# Side-chain replacements in a nanobody against nucleoside 2-deoxyribosyltransferase

The target is nucleoside 2-deoxyribosyltransferase from Candidatus Saccharibacteria.

Target sequence: MKILVSASMRHADKFAALQELLEAAGYQATMPQTEERLTKRQYIDEHMSRLQDSNALLLANFDDERGDGYIGASCFFEAGWAFALGKPVYALRPIDAKSPFAEDLMAIDCTVINGDMSKIKGGIDE

Starting nanobody, numbered sequentially along the chain: DVQLQASGGGSVQAGGSLRLSCVASQNLSRFTIIGWYRQVPGSQRERVALIFDTFIVYAGSVEGRFTISRDNAKNSIYLQMNNLKPEDSAVYYCRAKRKTEYWGQGTQVTVSS

In silico complex, binder last:
Amino acid sequence: MKILVSASMRHADKFAALQELLEAAGYQATMPQTEERLTKRQYIDEHMSRLQDSNALLLANFDDERGDGYIGASCFFEAGWAFALGKPVYALRPIDAKSPFAEDLMAIDCTVINGDMSKIKGGIDE
Amino acid sequence: DVQLQASGGGSVQAGGSLRLSCVASQNLSRFTIIGWYRQVPGSQRERVALIFDTFIVYAGSVEGRFTISRDNAKNSIYLQMNNLKPEDSAVYYCRAKRKTEYWGQGTQVTVSS
């Protein structure tokens, strides 16, 4: 099962640990890329291709100075792609109810895993 | 350059308790994963209890019996082990990871029936 991780690059120092935990749970994890030579359109096209090749999207919404469980516009945009492709969306931490994105994420059944990687498969197996 | 010193192991009868300690030479806030693994001779090290960022993750076999905690002022992590069983007998290692991982020297836990 392939998981695409969507996260702010400000949390890049946490990606190795997150990848390890996902792989220990039996998933293949694709972390956010740092390639800066792409145009914005090329970046979008490559991200769409990675999402199409993945089974699920994980929003790695670590707490930071912007707020607890913060989800930025780019991560929300990718959640919309995942929903349109029929792929489940998970979040690492609860989404702040005051977020402008909270209502939409709840409506597409974004599942909060609270750091428990085994819950990603639980949503599929029912 | 990071050193981890594990202690608190010993021998105990089944149903007993032990408390493991691990003291780090650096501030624990630098690490994304800190926690405890164990190894029985001839087997791979297995995860017991981790603190990942702000989350606590337990192996299923120890959940409800073991409690991991940290004291940042003392640069220490702890493992309280209650209701010990013979299958918990192992060398217990503490670990700290950000990009590079560091391991303690291990402490032996032996649980007799």
């Amino acid at each position: 099962m392939k998981i695409l991780v969507s996260a702010s690059m400000r949390h890049a120092d946490k990606f190795a640990a997150l990848q390890e935990l996902l792989e220990a749970a039996g998933y293949q994890a694709t972390m956010p890329q740092t390639e800066e030579r792409l145009t914005k359109r090329q970046y979008i096209d490559e991200h769409m291709s990675r999402l199409q090749d993945s089974n699920a999207l994980l929003l790695a919404n670590f707490d930071d100075e912007r707020g607890d469980g913060y989800i930025g516009a780019s991560c929300f945009f990718e959640a919309g792609w995942a929903f349109a492709l029929g792929k489940p969306v998970y979040a690492l931490r609860p989404i702040d109810a005051k977020s402008p994105f909270a209502e939409d994420l709840m409506a597409i059944d974004c599942t909060v895993i609270n750091g428990d990687m085994s819950k990603i498969k639980g949503g599929i197996d029912e | 350059d990071v050193q981890l010193q594990a202690s608190g192991g010993g021998s105990v009868q089944a149903g007993g308790s032990l408390r493991l300690s691990c003291v780090a030479s650096q501030n624990l806030s630098r690490f994304t994963i800190i926690g405890w693994y164990r190894q029985v001779p001839g087997s791979q090290r297995e995860r017991v209890a981790l603190i990942f960022d702000t989350f606590i993750v337990y192996a299923g076999s120890v959940e409800g019996r073991f409690t991991i905690s940290r004291d940042n002022a003392k640069n220490s992590i702890y493992l309280q082990m209650n209701n010990l069983k013979p299958e918990d007998s192992a060398v217990y290692y503490c670990r700290a990871k950000r990009k590079t991982e560091y391991w303690g020297q291990g402490t032996q836990v032996t649980v007799s029936s």

All structures and outcomes described here are computed predictions, untested by experiment.

## Trial 1: Thr32Pro and Phe55Val

Introducing Thr32Pro and Phe55Val into the starting design, the first template, greatly reduces predicted binding. In the template, Thr32 of CDR1 rests against target Lys14 and Ala17, while Phe55 of CDR2 covers target loop residues Leu92, Arg93, Asn114 and Gly115. The variant cannot be placed reliably, and either replacement could be responsible.

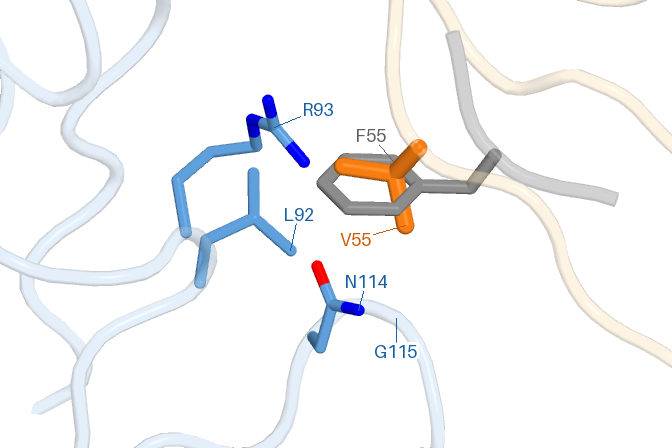
Phe55Val, with the old side chain gray, the new one orange, and target Leu92, Arg93, Asn114 and Gly115 blue. The close-ups each come from a single predicted structure, whose polar contacts are dashed; a bond that most other predictions lack is treated as absent in the text.

## Trial 2: Asp53Glu and Val57Asp

Asp53Glu with Val57Asp gives a poorer predicted binder. Glu53 preserves the aspartate's salt bridge to target Lys14 and its packing against Phe62. Asp57 grazes target Leu21, which loses contact with binder Ile33. A carboxylate near this hydrophobic residue may account for the penalty.

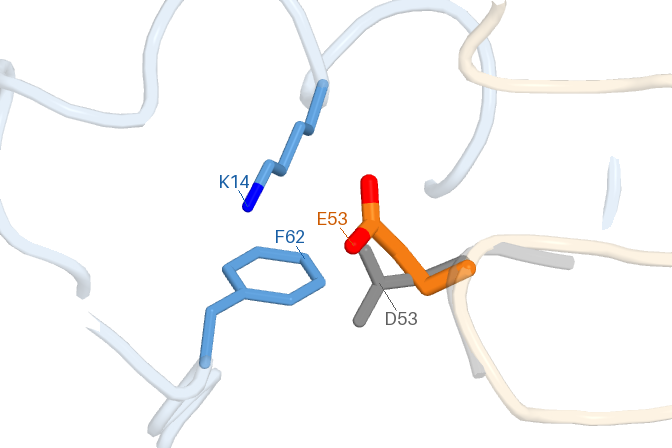
Asp53Glu beside target Lys14 and Phe62.

## Trial 3: Phe52Gly

Phe52Gly is predicted to be severely damaging. The template's ring lies on a hydrophobic patch formed by target Ala17, Leu18, Leu21 and Phe62. Glycine yields no reliable complex, probably because it leaves the patch uncovered and loosens CDR2.

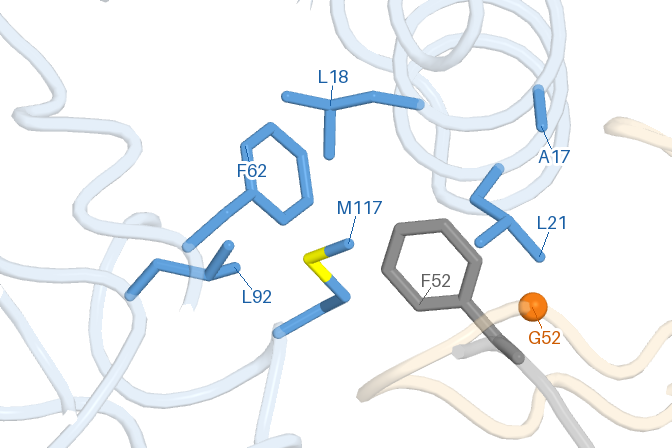
Phe52Gly among target residues including Ala17, Leu18, Leu21 and Phe62.

## Trial 4: Phe55Leu

Predicted binding is essentially unchanged by Phe55Leu, and the template keeps phenylalanine. Leucine still meets target Leu92, Arg93 and Asn114 but gives up Gly115. Binder Val57 now reaches that glycine, and binder Phe52 reaches target Leu92, suggesting that neighbors compensate for the missing ring.

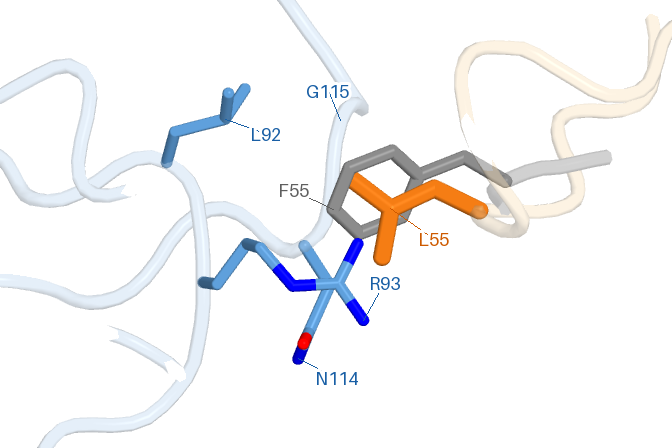
Phe55Leu with target Leu92, Arg93, Asn114 and Gly115.

## Trial 5: Phe52Ala

The calculation disfavors Phe52Ala. Alanine retains target Ala17 and Leu21 but falls short of Leu18 and Phe62. Elsewhere, binder Thr32 loses its packing, Ile33 moves from target Leu21 to Ala16 and Glu20, and framework Arg47 meets target Ala24. A methyl group appears too small to fill the patch.

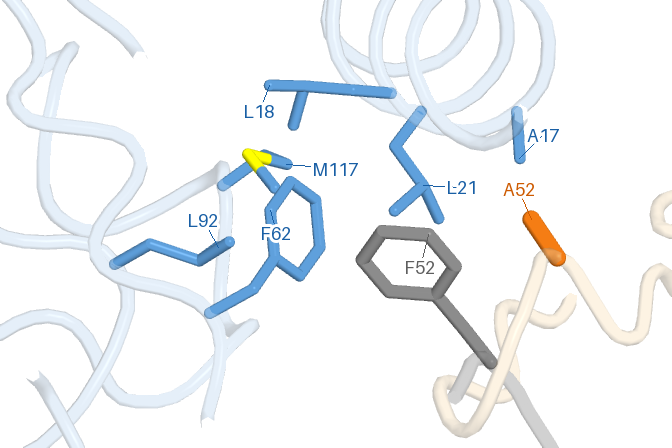
Phe52Ala with target residues including Ala17, Leu18, Leu21 and Phe62.

## Trial 6: Asp53Thr and Lys97Glu

Together, Asp53Thr and Lys97Glu sharply reduce predicted binding. The template pairs Asp53 with target Lys14, and Lys97 of CDR3 with target Glu20. Threonine removes one charge and glutamate reverses the other, plausibly spoiling this complementarity, although the modelled complex is too uncertain to confirm it.

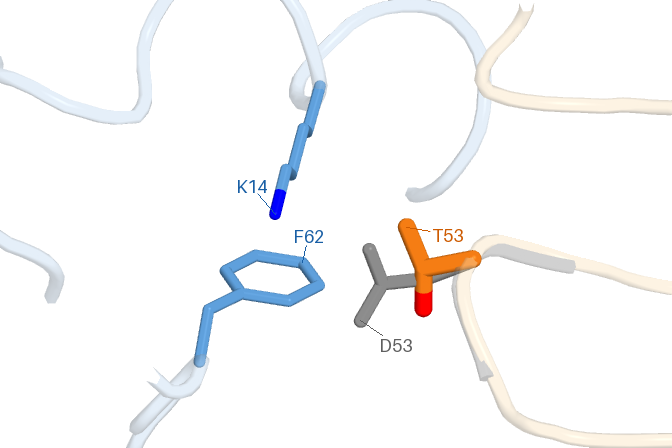
Asp53Thr, overlaid on the template's pose, near target Lys14 and Phe62.

## Trial 7: Thr32Ile and Phe52Leu

The variant carrying Thr32Ile and Phe52Leu is a much poorer predicted binder. It has no dependable binding orientation. Isoleucine might crowd target Lys14 and Ala17, or branched leucine might fit the hydrophobic patch less well than a flat ring; the effects cannot be separated.

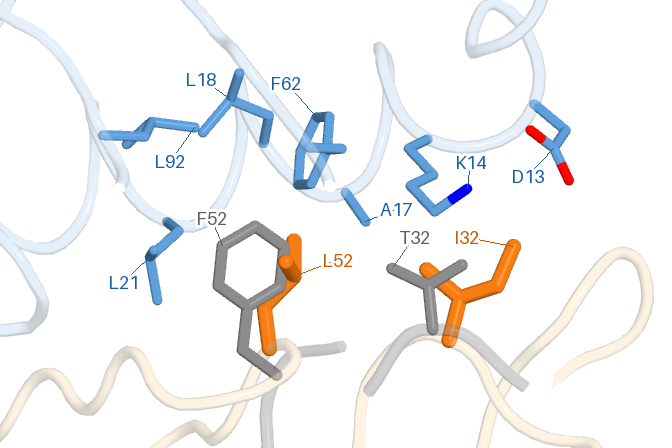
Phe52Leu and Thr32Ile with target residues including Lys14, Ala17, Leu18 and Phe62.

## Trial 8: Phe55Tyr

Predicted binding is reduced by Phe55Tyr. Tyrosine stays against target Asn114 and Gly115 but leaves Leu92 and Arg93, perhaps shifting to accommodate its polar hydroxyl. Binder Phe52 also loses target Ala17, and a new salt bridge from binder Asp53 to target Arg93 apparently fails to compensate.

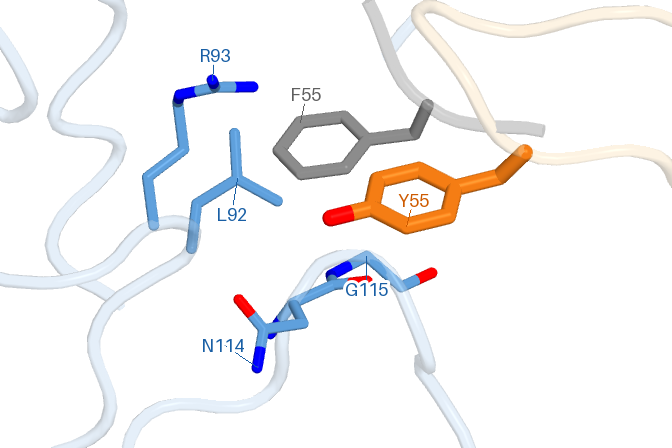
Phe55Tyr beside target Leu92, Arg93, Asn114 and Gly115.

## Trial 9: Leu50Glu and Thr54Ala

Leu50Glu with Thr54Ala is strongly disfavored by the calculation. In the template's CDR2, Leu50 brushes target Leu21 and Thr54 hydrogen-bonds to target Arg93. Alanine lacks the hydroxyl, and glutamate would bring negative charge near target Glu20. With no trustworthy complex, both explanations remain tentative.

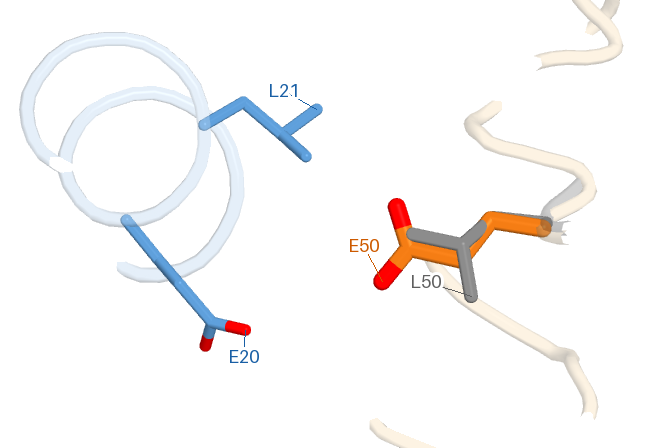
Leu50Glu near target Glu20 and Leu21.

## Trial 10: Phe52Met and Asp53Glu

Phe52Met with Asp53Glu improves predicted binding, and this variant becomes the template. Methionine keeps the ring's partners and adds target Lys14, while Glu53 maintains the salt bridge to that lysine and contact with target Phe62. Binder Arg47 gains target Ala24 and binder Phe55 gains target Leu21; in CDR1, Thr32 disengages and Ile33 exchanges target Leu21 for Glu20. A flexible hydrophobic chain may conform well to the patch, but neither replacement is tested alone.

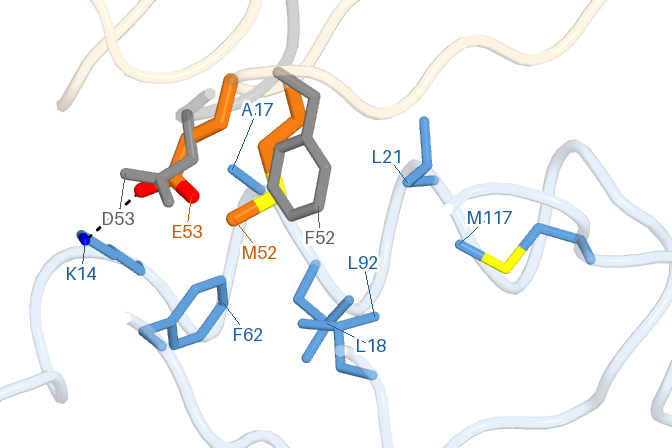
Phe52Met and Asp53Glu with target residues including Lys14, Ala17, Leu18, Leu21 and Phe62.

## Trial 11: Ile56Thr

Ile56Thr is predicted to be advantageous and is carried forward. Both side chains at this CDR2 position only skim target Gly115, and binder Thr54 loses its hydrogen bond to target Arg93. The contacts do not explain the gain.

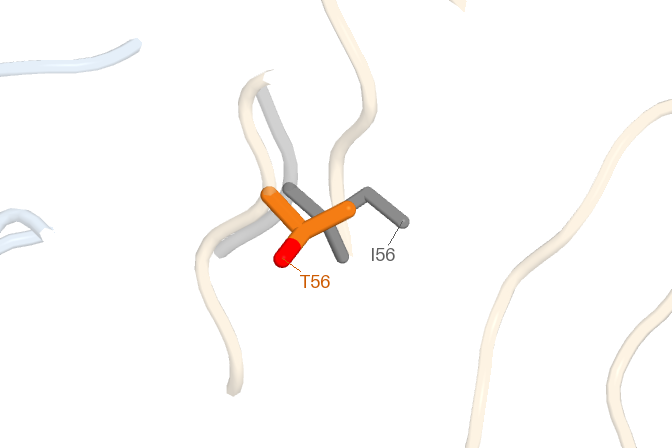
Ile56Thr, with no target residue close enough to draw.

## Trial 12: Thr54Glu and Val57Asp

Combining Thr54Glu and Val57Asp greatly reduces predicted binding. Glu54 turns a marginal contact with target Arg93 into a salt bridge. However, the template's Val57 now sits against target Leu21, Ala24 and Ala25, and aspartate largely forfeits that packing. Binder Phe55 also loses target Leu21 and Met117, and binder Glu53 loses target Phe62. As in trial 2, charge beside a nonpolar helix surface is the likely cost.

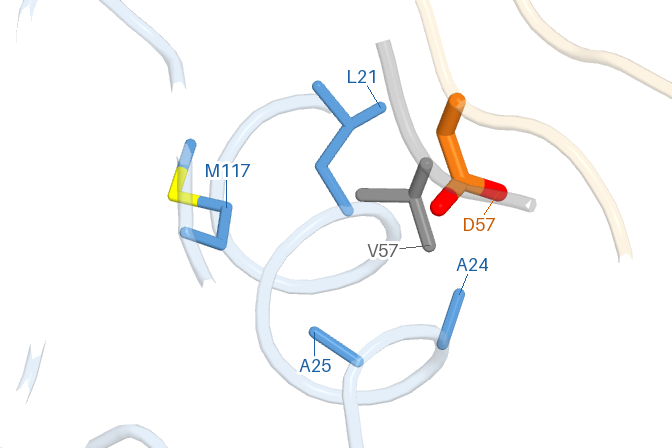
Val57Asp with target Leu21, Ala24, Ala25 and Met117.

## Trial 13: Ile34Phe and Thr54Glu

Ile34Phe with Thr54Glu gives a better predicted binder, which becomes the template. Glu54 again bridges to target Arg93, this time with binder Val57 intact. The bridge may outweigh the loss of target Leu21 by binder Met52 and Phe55, and of a hydrogen bond between binder Tyr37 and target Glu20. Position 34 makes no consistent target contact before or after, though an indirect contribution is possible.

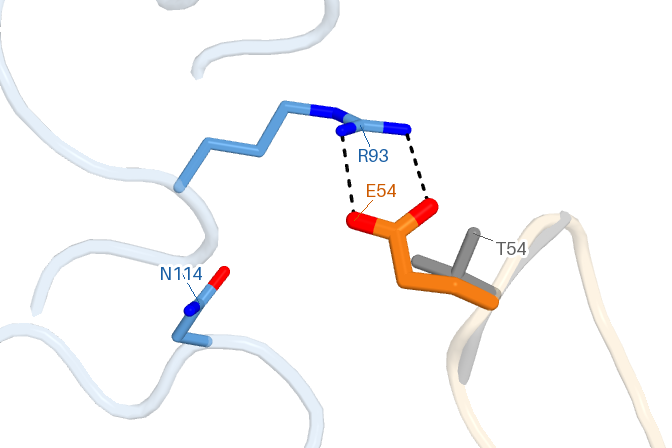
Thr54Glu beside target Arg93 and Asn114.

## Trial 14: Ile33Pro

The calculation heavily disfavors Ile33Pro. Isoleucine lies against target Ala17 and Glu20, whereas proline keeps only Ala17. Despite some new packing elsewhere, binder Met52 and Glu53 lose their interactions with target Lys14, and binder Leu50 leaves target Leu21. Proline's constrained backbone may reshape CDR1 and displace CDR2.

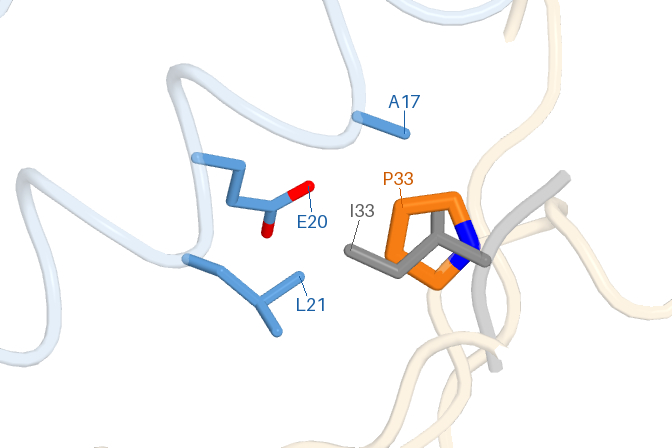
Ile33Pro with target Ala17, Glu20 and Leu21.

## Trial 15: Met52Trp and Val57Met

Met52Trp with Val57Met is predicted to be highly damaging. Tryptophan keeps methionine's partners and adds target Leu21, which binder position 57 relinquishes. Binder Glu53 loses its salt bridges to target Lys14 and Arg93 and its packing against Phe62. The bulky indole may push this neighbor out of place, although Met57 could also contribute.

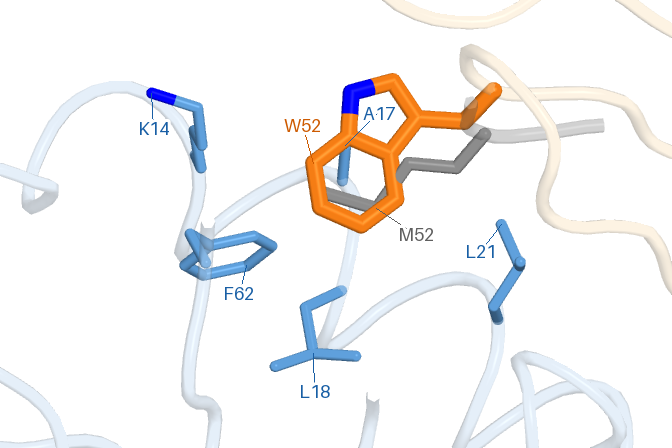
Met52Trp among target Lys14, Ala17, Leu18, Leu21 and Phe62.

## Trial 16: Thr56Val and Val57Leu

Thr56Val and Val57Leu together are predicted to be tolerated, without benefit, so the template stands. Position 56 remains peripheral, and Leu57 retains target Ala24 and Ala25 while losing Leu21. Nonpolar cover of the alanines may suffice.

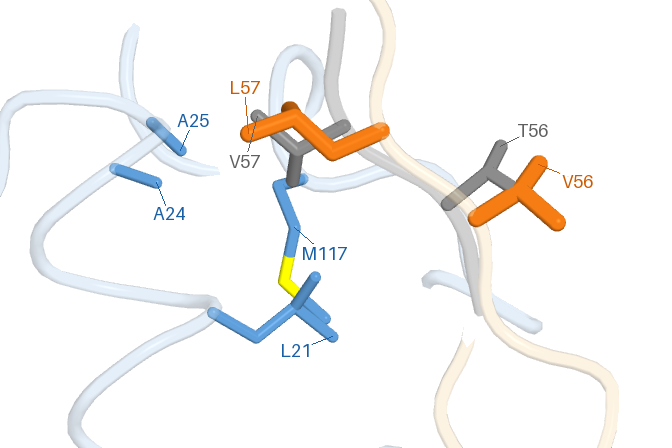
Val57Leu and Thr56Val with target Leu21, Ala24, Ala25 and Met117.

## Trial 17: Thr56Ala

Thr56Ala leaves predicted binding about the same and is not adopted. Threonine has only glancing contact with target Leu21, Gly115 and Met117, and alanine still skims Gly115 and Met117. The hydroxyl therefore seems dispensable.

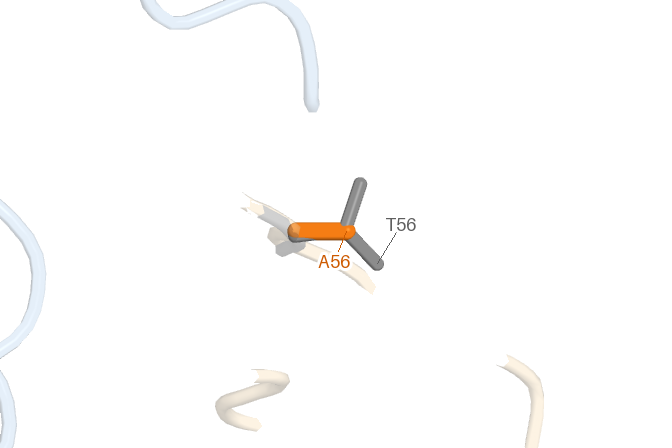
Thr56Ala, with no target residue near enough to be shown.

## Final design and target preferences

The best design comes from trial 13 and carries Ile34Phe, Phe52Met, Asp53Glu, Thr54Glu and Ile56Thr. It is a far better predicted binder than the starting nanobody, with a confidently modelled interface.

Final sequence: DVQLQASGGGSVQAGGSLRLSCVASQNLSRFTIFGWYRQVPGSQRERVALIMEEFTVYAGSVEGRFTISRDNAKNSIYLQMNNLKPEDSAVYYCRAKRKTEYWGQGTQVTVSS

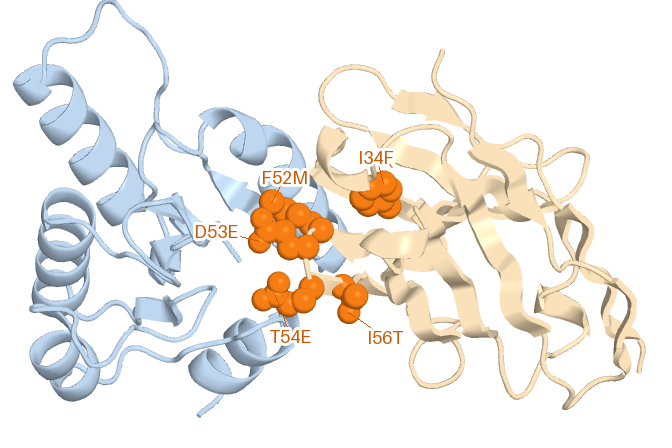
The final complex, with the target pale blue, the binder pale orange, and side chains differing from the start as orange spheres.

The predictions favor an interface carried mainly by CDR2, with hydrophobic packing bordered by complementary charges. Binder position 52 suits methionine or phenylalanine against target Ala17, Leu18 and Phe62. Position 55 suits phenylalanine or leucine against the target loops around Leu92 and Asn114, and position 57 suits valine or leucine against target Ala24 and Ala25. Binder Ile33 and Leu50 extend the packing along the target helix, while position 56 accepts small residues.

In the favored charge pattern, binder Glu53 pairs with target Lys14 and Arg93, and binder Glu54 with the same arginine. In CDR3, Arg95 and Arg98 pair with target Glu20 and Asp13, respectively.

The calculations disfavor glycine or alanine at binder position 52, tyrosine at 55 and proline at 33. Paired replacements argue more tentatively against aspartate at 57, glutamate at 50 or 97, tryptophan or leucine at 52, and proline at 32.